# A nanobody against an Endozoicomonas NlpC/P60 protein

## The starting design

Our target is an NlpC/P60 domain-containing protein from an unclassified Endozoicomonas, and our binder is a nanobody of 119 residues.

Target sequence: MNIIPYLDRYWKKGEYDCWSLVREVYRQEAGIDLPVIVVDVDNLRDVLRAFTDEHNLSCWHPVPEPEHLCLAFFSPGRHHTTHCGIWLDIADGRFLHLPRNSFTVCEDRQGLERGGWVNPSFYRYSASSGVS

Starting design: QVKLEESGGGLVQAGRSLRLSCAASEHLGSIQAMGWFRQAPGKERESVAVIDLELDLTSYADSVKGRFTISRDNAKKTLYLQMNSLKPEDTAVYYCAAKRYGESEVNSWGQGTQVTVSS

A model of the two together, with the target as the first chain:
């Protein structure tokens, strides 16, 4: 996967944040149009739950280990806000993410943890299957 | 914190070139990524070029692709922006920015250097 197109993205309150980067990557790399979060990233869990359908369908499936292009979701920790990014199977595993007041960063797990982004949860996106 | 000092700005005629420099206070090995940003009068600051120093990858805004080149010299602790084929719309204050390993934000910014391109 070529990450060069994403490296010049810059965080902008109310316009382009960590979820905006995830949406762009999913559209460009997987052809998947993820929903716009109308509120800040603190509501990302609510957006994920809104895709838990009325009929027990969900587009997001937790995985115990990261997979290429999976969503990485960070619980509130030292930053007191939620954060998200994408795990990529490059250079022995890298997170592509857009921190507040920053340009896009591609860093390993140790780098994220030093920056206070801890306890990642990983989610695979897939079209929900019906109840059979 | 990394102290960053830009230089190389000035007044230049359209079609000519300038090279901006950004001297860092510490070895670039401690810096994860660096970039050049610019702000024209009455406009918001925008990204111009970014380099991921670990992966040695560069990215450019569409408006400067093919004309600008970001590069570095580790021995001199310096980031460069070579600006060719300058246009009046490139007129702006240019800022250098850096993100160190283990930081959650870009928290190191230079004071900026003025670039003015006359027709």
């Amino acid at each position: 996967m070529n990450i060069i197109p994403y490296l010049d993205r810059y965080w902008k309150k109310g316009e382009y944040d960590c979820w905006s980067l995830v949406r762009e990557v999913y559209r460009q790399e997987a052809g998947i149009d993820l929903p716009v979060i109308v509120v800040d990233v603190d509501n990302l869990r609510d957006v994920l739950r809104a895709f838990t359908d009325e009929h027990n369908l969900s587009c997001w499936h937790p995985v115990p280990e990261p997979e290429h292009l999976c969503l990485a979701f960070f619980s509130p920790g030292r930053h007191h806000t939620t954060h998200c990014g994408i795990w990529l199977d490059i250079a022995d595993g890298r997170f592509l993410h857009l921190p507040r007041n920053s340009f896009t960063v591609c860093e390993d797990r140790q780098g994220l943890e030093r920056g206070g982004w801890v306890n990642p949860s990983f989610y695979r996106y897939s079209a929900s299957s019906g109840v059979s | 914190q990394v102290k960053l000092e830009e230089s190389g700005g000035g007044l230049v005629q359209a079609g000519r070139s300038l090279r901006l420099s950004c001297a860092a206070s510490e070895h670039l090995g401690s810096i994860q990524a660096m970039g050049w940003f610019r702000q024209a009068p009455g406009k918001e600051r925008e990204s111009v070029a970014v380099i991921d120093l670990e992966l040695d990858l560069t990215s450019y805004a569409d408006s400067v692709k093919g004309r600008f080149t970001i590069s570095r010299d580790n021995a001199k602790k310096t980031l460069y922006l070579q600006m060719n084929s300058l246009k009046p719309e490139d007129t702006a204050v240019y800022y250098c920015a850096a993100k160190r390993y283990g930081e959650s934000e870009v928290n190191s910014w230079g004071q900026g250097t003025q670039v003015t391109v006359s027709s």

Every structure and binding outcome here is a computer prediction, and none is measured. Residues are numbered sequentially along each chain, without an antibody numbering scheme.

The binder gathers Ala33, Phe37, Val50, Lys99 and Val106 around the target's Phe103, a loop residue. CDR2 lies against the target's Ile3, Ile4, Leu7 and Cys106. Salt bridges join the binder's Glu44, Glu54 and Lys99 to the target's Lys12, Arg94 and Glu107, respectively.

Each trial makes substitutions in the parent sequence, meaning the best design so far, and is judged against it.

## CDR2, CDR1 and the target's strands

Trial 1 combines E54D and T58R in CDR2, and the binder shows a large gain in predicted affinity. Glu54 bridges to the target's Arg94 but also sits near the like charge of its Asp108. The shorter aspartate keeps the bridge and plausibly relieves that repulsion. Position 58 only grazes the target's Ile4, whether threonine or arginine.

Elsewhere, the binder's Tyr101 gains hydrogen bonds to the target's Asp108 and Gly111 backbone, while its Ser59 loses contact with the target's Leu7. We cannot credit either substitution alone, and both enter the parent sequence.

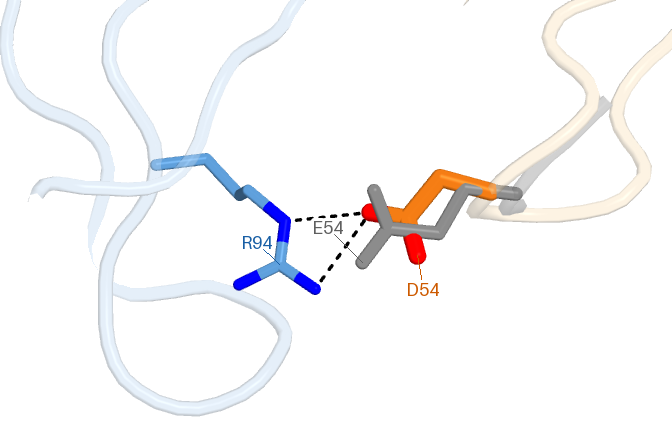
E54D beside the target's Arg94, with the old side chain in gray, the new one in orange and target residues in blue. Here and below, any dashes link polar atoms that lie close in one sampled model; the description keeps to bonds found in a majority of the models.

Trial 2 makes A33I in CDR1, and the modelled interface is more stable. Alanine reaches only the target's Phe103, whereas isoleucine also reaches Val105, so the larger nonpolar side chain probably fills this hydrophobic patch better. The neighbors adjust: the binder's Gln32 trades a hydrogen bond with the target's Cys106 backbone for one with Glu107, and the binder's Lys99 loses its salt bridge. We keep Ile33.

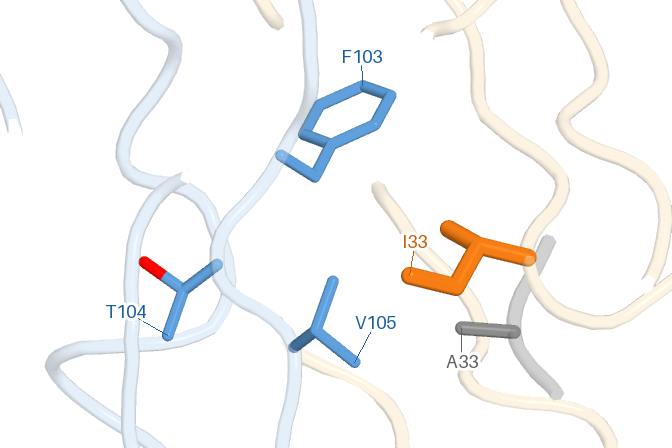
A33I with the target's Phe103, Thr104 and Val105.

In trial 3, predicted binding after S30V remains comparable. Neither serine nor valine at this CDR1 position makes a lasting contact with the target, which may be why the change in polarity matters so little. The parent sequence stands.

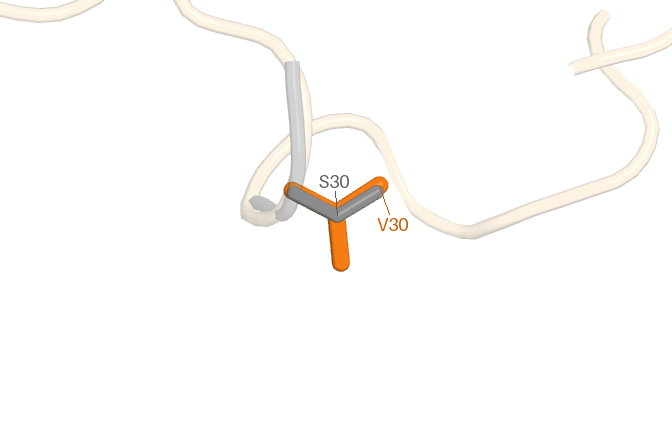
S30V, with no target residue near enough to be drawn.

Trial 4 pairs I33T with V106I, and the computed verdict is strongly destabilizing. Threonine still meets the target's Phe103 but gives up Val105, and it brings a hydroxyl into a nonpolar patch. In CDR3, Ile106 retains valine's contacts with the target's Tyr10, Ser102 and Asn101 backbone, and adds Phe103, which the binder's Ser47 loses. Poorer packing at position 33 would fit trial 2, but crowding at 106 could also contribute. We keep neither.

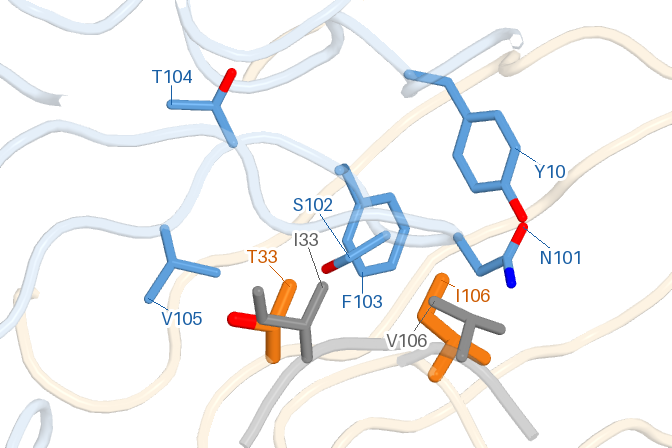
I33T and V106I with the target's Tyr10 and Asn101 through Val105.

## Around the target's Phe103

Trial 5 brings K99L in CDR3, and the prediction for binding is favorable. With its salt bridge already gone, Lys99 merely brushes the target's Ser102 and Val105. Leucine rests against Phe103, so the likely benefit is replacing an unpaired charge with a nonpolar group beside an aromatic ring. The binder's Trp109 also picks up the target's Tyr10, although its Ser47 and Val50 lose contacts. Leu99 joins the parent sequence.

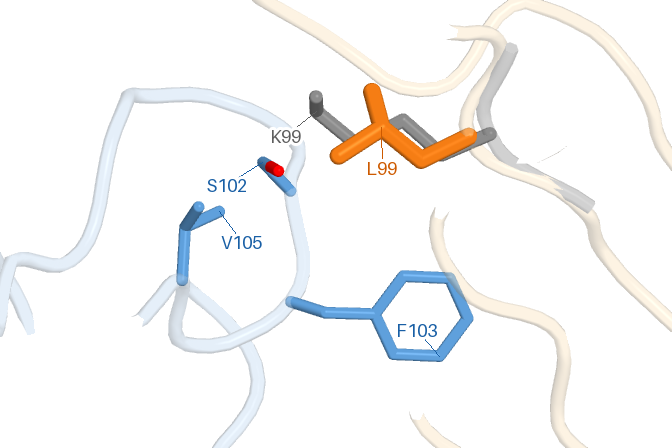
K99L with the target's Ser102, Phe103 and Val105.

With G35E and D54Q in trial 6, the modelled complex seems far more loosely bound. The variant has no reliable placement on the target, so we can only reason from the parent. There, Gly35 in CDR1 lies just within reach of the target's Phe103, where glutamate would add both bulk and charge. Glutamine at 54 removes the charge that pairs with the target's Arg94. Their effects cannot be separated, and both are dropped.

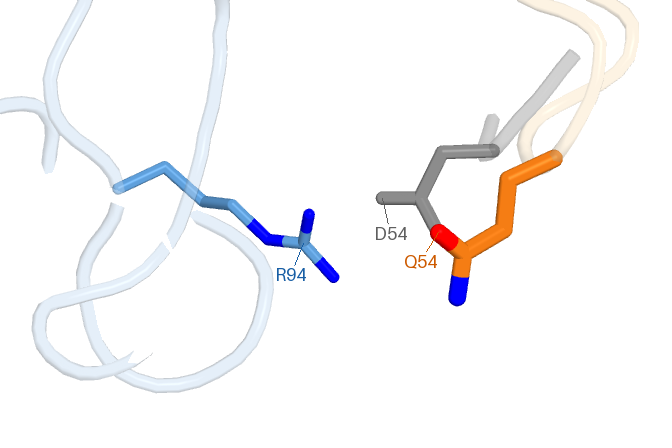
D54Q laid onto the parent's pose, beside the target's Arg94.

In trial 7, the binder carrying A97M shows a large loss of predicted affinity. Ala97, at the base of CDR3, makes only glancing contact with the target's Phe103, and the methionine variant finds no dependable binding position. Methionine suits an aromatic neighbor chemically, but there may be no room for it. Alanine stays.

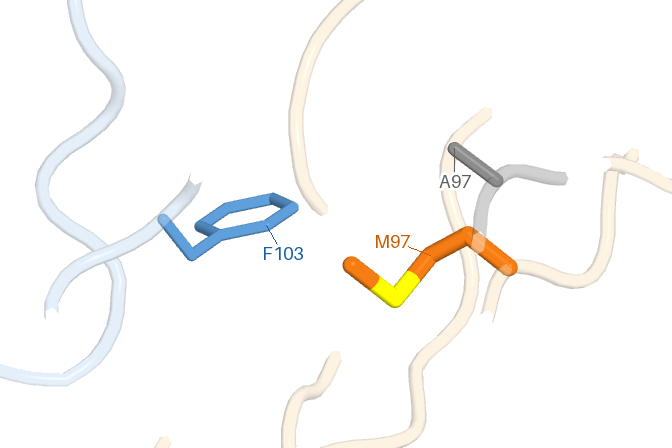
A97M near the target's Phe103.

Trial 8 combines S30V and I33P, and the predicted interface is much less stable, with no trustworthy arrangement of the two chains. Since S30V alone is neutral, suspicion falls on proline. It replaces the side chain spanning the target's Phe103 and Val105, and it restricts the CDR1 backbone. Neither substitution goes forward.

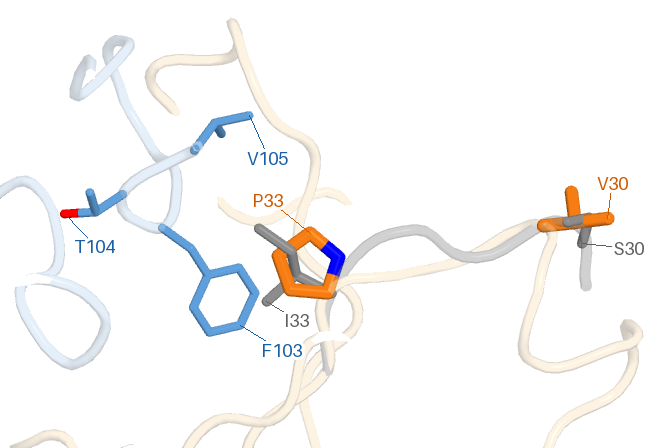
I33P and S30V laid onto the parent's pose, with the target's Phe103, Thr104 and Val105.

In trial 9, predicted binding after A97I deteriorates sharply. Isoleucine does sit against the target's Phe103, which alanine hardly reaches, but the binder's Val106 and Trp109 both lose the target's Tyr10. Together with the methionine result, this suggests that extra bulk at 97 disrupts the surrounding packing. A new contact can cost more than it brings, and we retain Ala97.

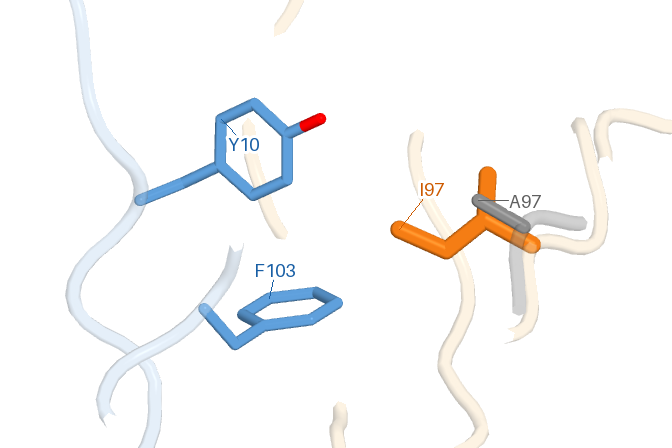
A97I with the target's Tyr10 and Phe103.

## The CDR2 edge

Trial 10 makes D54R and L55Q, and the computed verdict is neutral for binding. Arginine gives up the salt bridge to the target's Arg94 and approaches the like charge of its Arg114. Glutamine exchanges leucine's packing against the target's Cys106 for a hydrogen bond to that residue's backbone. The binder's Tyr101 also gains packing and a hydrogen bond with Arg114, while its Leu57 loses the target's Ile3.

These gains and losses may cancel. The Arg94 bridge appears dispensable in this combination, which makes Glu35 the likelier culprit in trial 6. The parent sequence is unchanged.

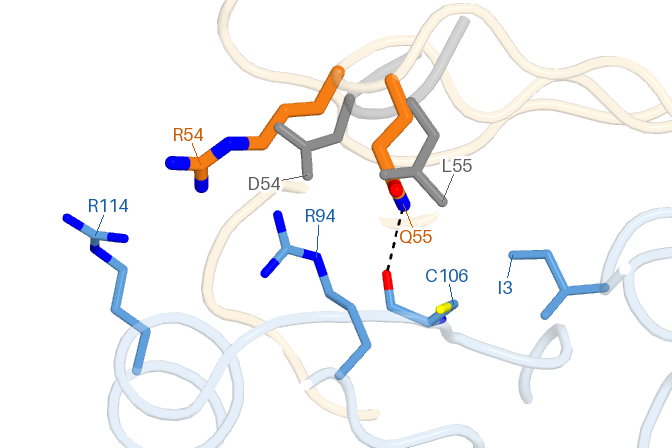
D54R and L55Q with the target's Ile3, Arg94, Cys106 and Arg114.

## CDR3 and neighboring contacts

Trial 11 brings Y101T and S104P in CDR3, and the prediction is strongly unfavorable, leaving the binder's position uncertain. In the current parent, Tyr101 has no persistent target contact, and Ser104 only skims the target's Pro99, Arg100, Ser102, Gly115 and Trp117. Such light contacts do not explain the loss, though proline could distort the loop. Both substitutions are discarded.

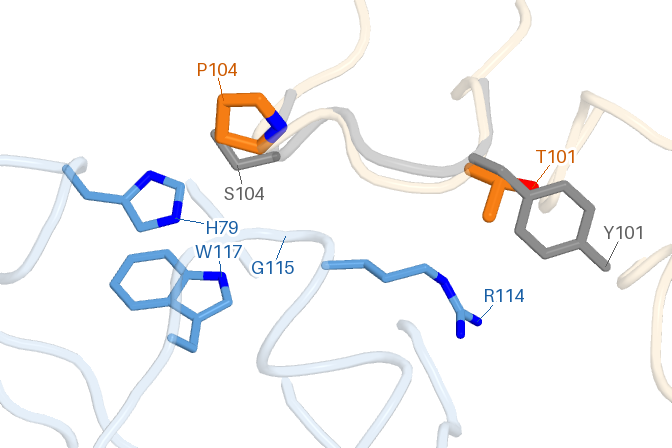
Y101T and S104P with the target's His79, Arg114, Gly115 and Trp117.

With S104N alone in trial 12, the predicted complex seems much more loosely bound, and no convincing pose emerges. Asparagine is polar like serine, but larger. Serine's fit among so many target neighbors, or its influence on loop shape, may matter more than its faint contacts suggest. We keep serine.

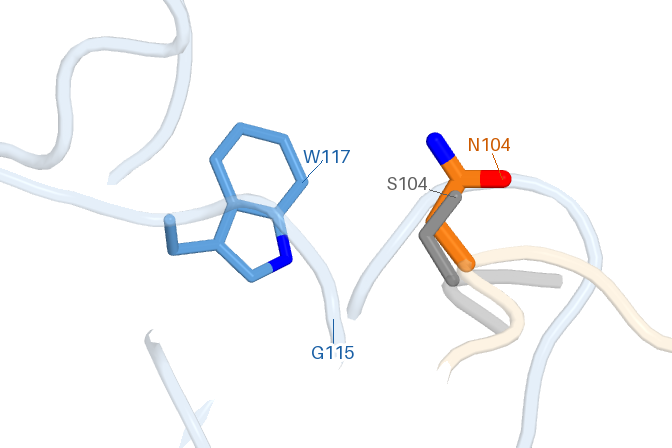
S104N laid onto the parent's pose, near the target's Gly115 and Trp117.

In trial 13, the binder carrying I33P and L99A shows a steep drop in predicted affinity. There is no reliable complex to inspect, but both original side chains lie against the target's Phe103, and shortening them plausibly strips away its hydrophobic cover. Proline also features in trial 8's loss, so we learn little about Ala99 itself. Neither is retained.

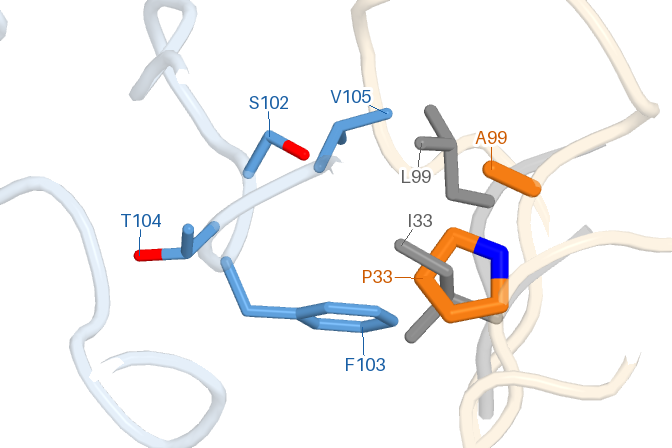
I33P and L99A with the target's Ser102 through Val105.

Trial 14 pairs L57N with S104G, and the modelled interface is far less stable, again without a well-defined pose. Leu57 in CDR2 covers the target's Ile3, Ile4 and Leu7, a nonpolar surface poorly suited to asparagine. Glycine removes the side chain at 104 and may make CDR3 too flexible. Either could be responsible, and the parent sequence stands.

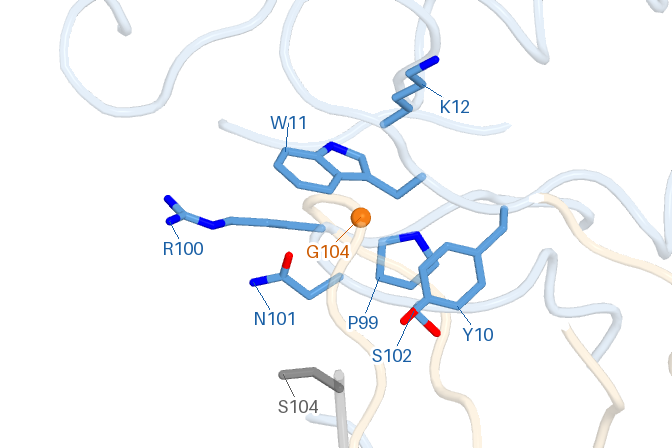
S104G laid onto the parent's pose, with the target's Tyr10 through Lys12 and Pro99 through Ser102.

In trial 15, predicted binding after L99W deteriorates greatly, and the binder cannot be placed with confidence. Leucine fits against the target's Phe103, whereas tryptophan's rigid double ring is probably too large for that space. Leu99 stays.

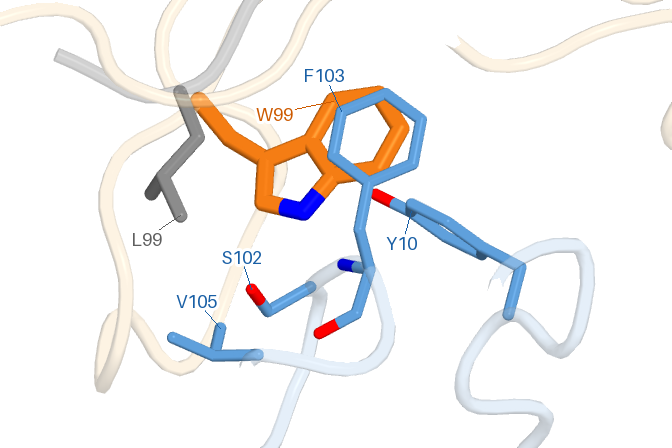
L99W laid onto the parent's pose, with the target's Tyr10, Ser102, Phe103 and Val105.

## What the target wants

The best design overall comes from trial 5 and carries A33I, E54D, T58R and K99L. Its interface is confidently modelled, and its predicted binding is far better than at the start.

Final design: QVKLEESGGGLVQAGRSLRLSCAASEHLGSIQIMGWFRQAPGKERESVAVIDLDLDLRSYADSVKGRFTISRDNAKKTLYLQMNSLKPEDTAVYYCAALRYGESEVNSWGQGTQVTVSS

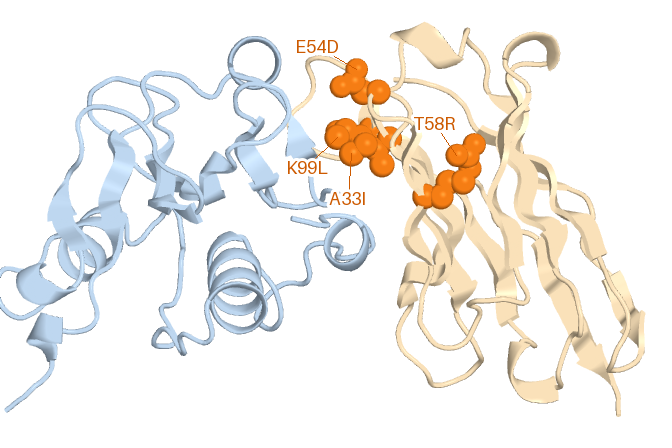
The final complex, with the target in pale blue, the binder in pale orange and side chains that differ from the start as orange spheres.

The predictions favor a snug nonpolar pocket for the target's Phe103. Medium-sized aliphatic side chains suit it, with the binder's Ile33 and Leu99 joining Phe37, Val50 and Val106. The favored design also holds the target's Tyr10 with Phe37, Val106 and Trp109, and covers the target's Ile3, Ile4 and Leu7 with Leu57.

At the edge, the predictions favor the binder's Asp54 facing the target's Arg94, introduced together with Arg58, although a different pairing at 54 and 55 does about as well. The binder's Gln32, Glu44 and Glu105 supply polar partners for the target's Glu107, Lys12 and Asn101, but are not tested by substitution.

The predictions argue against added bulk at binder position 97, tryptophan at 99 and replacing Ser104. On the weaker evidence of paired substitutions, they also discourage proline or threonine at 33, glutamate at 35 and asparagine at 57.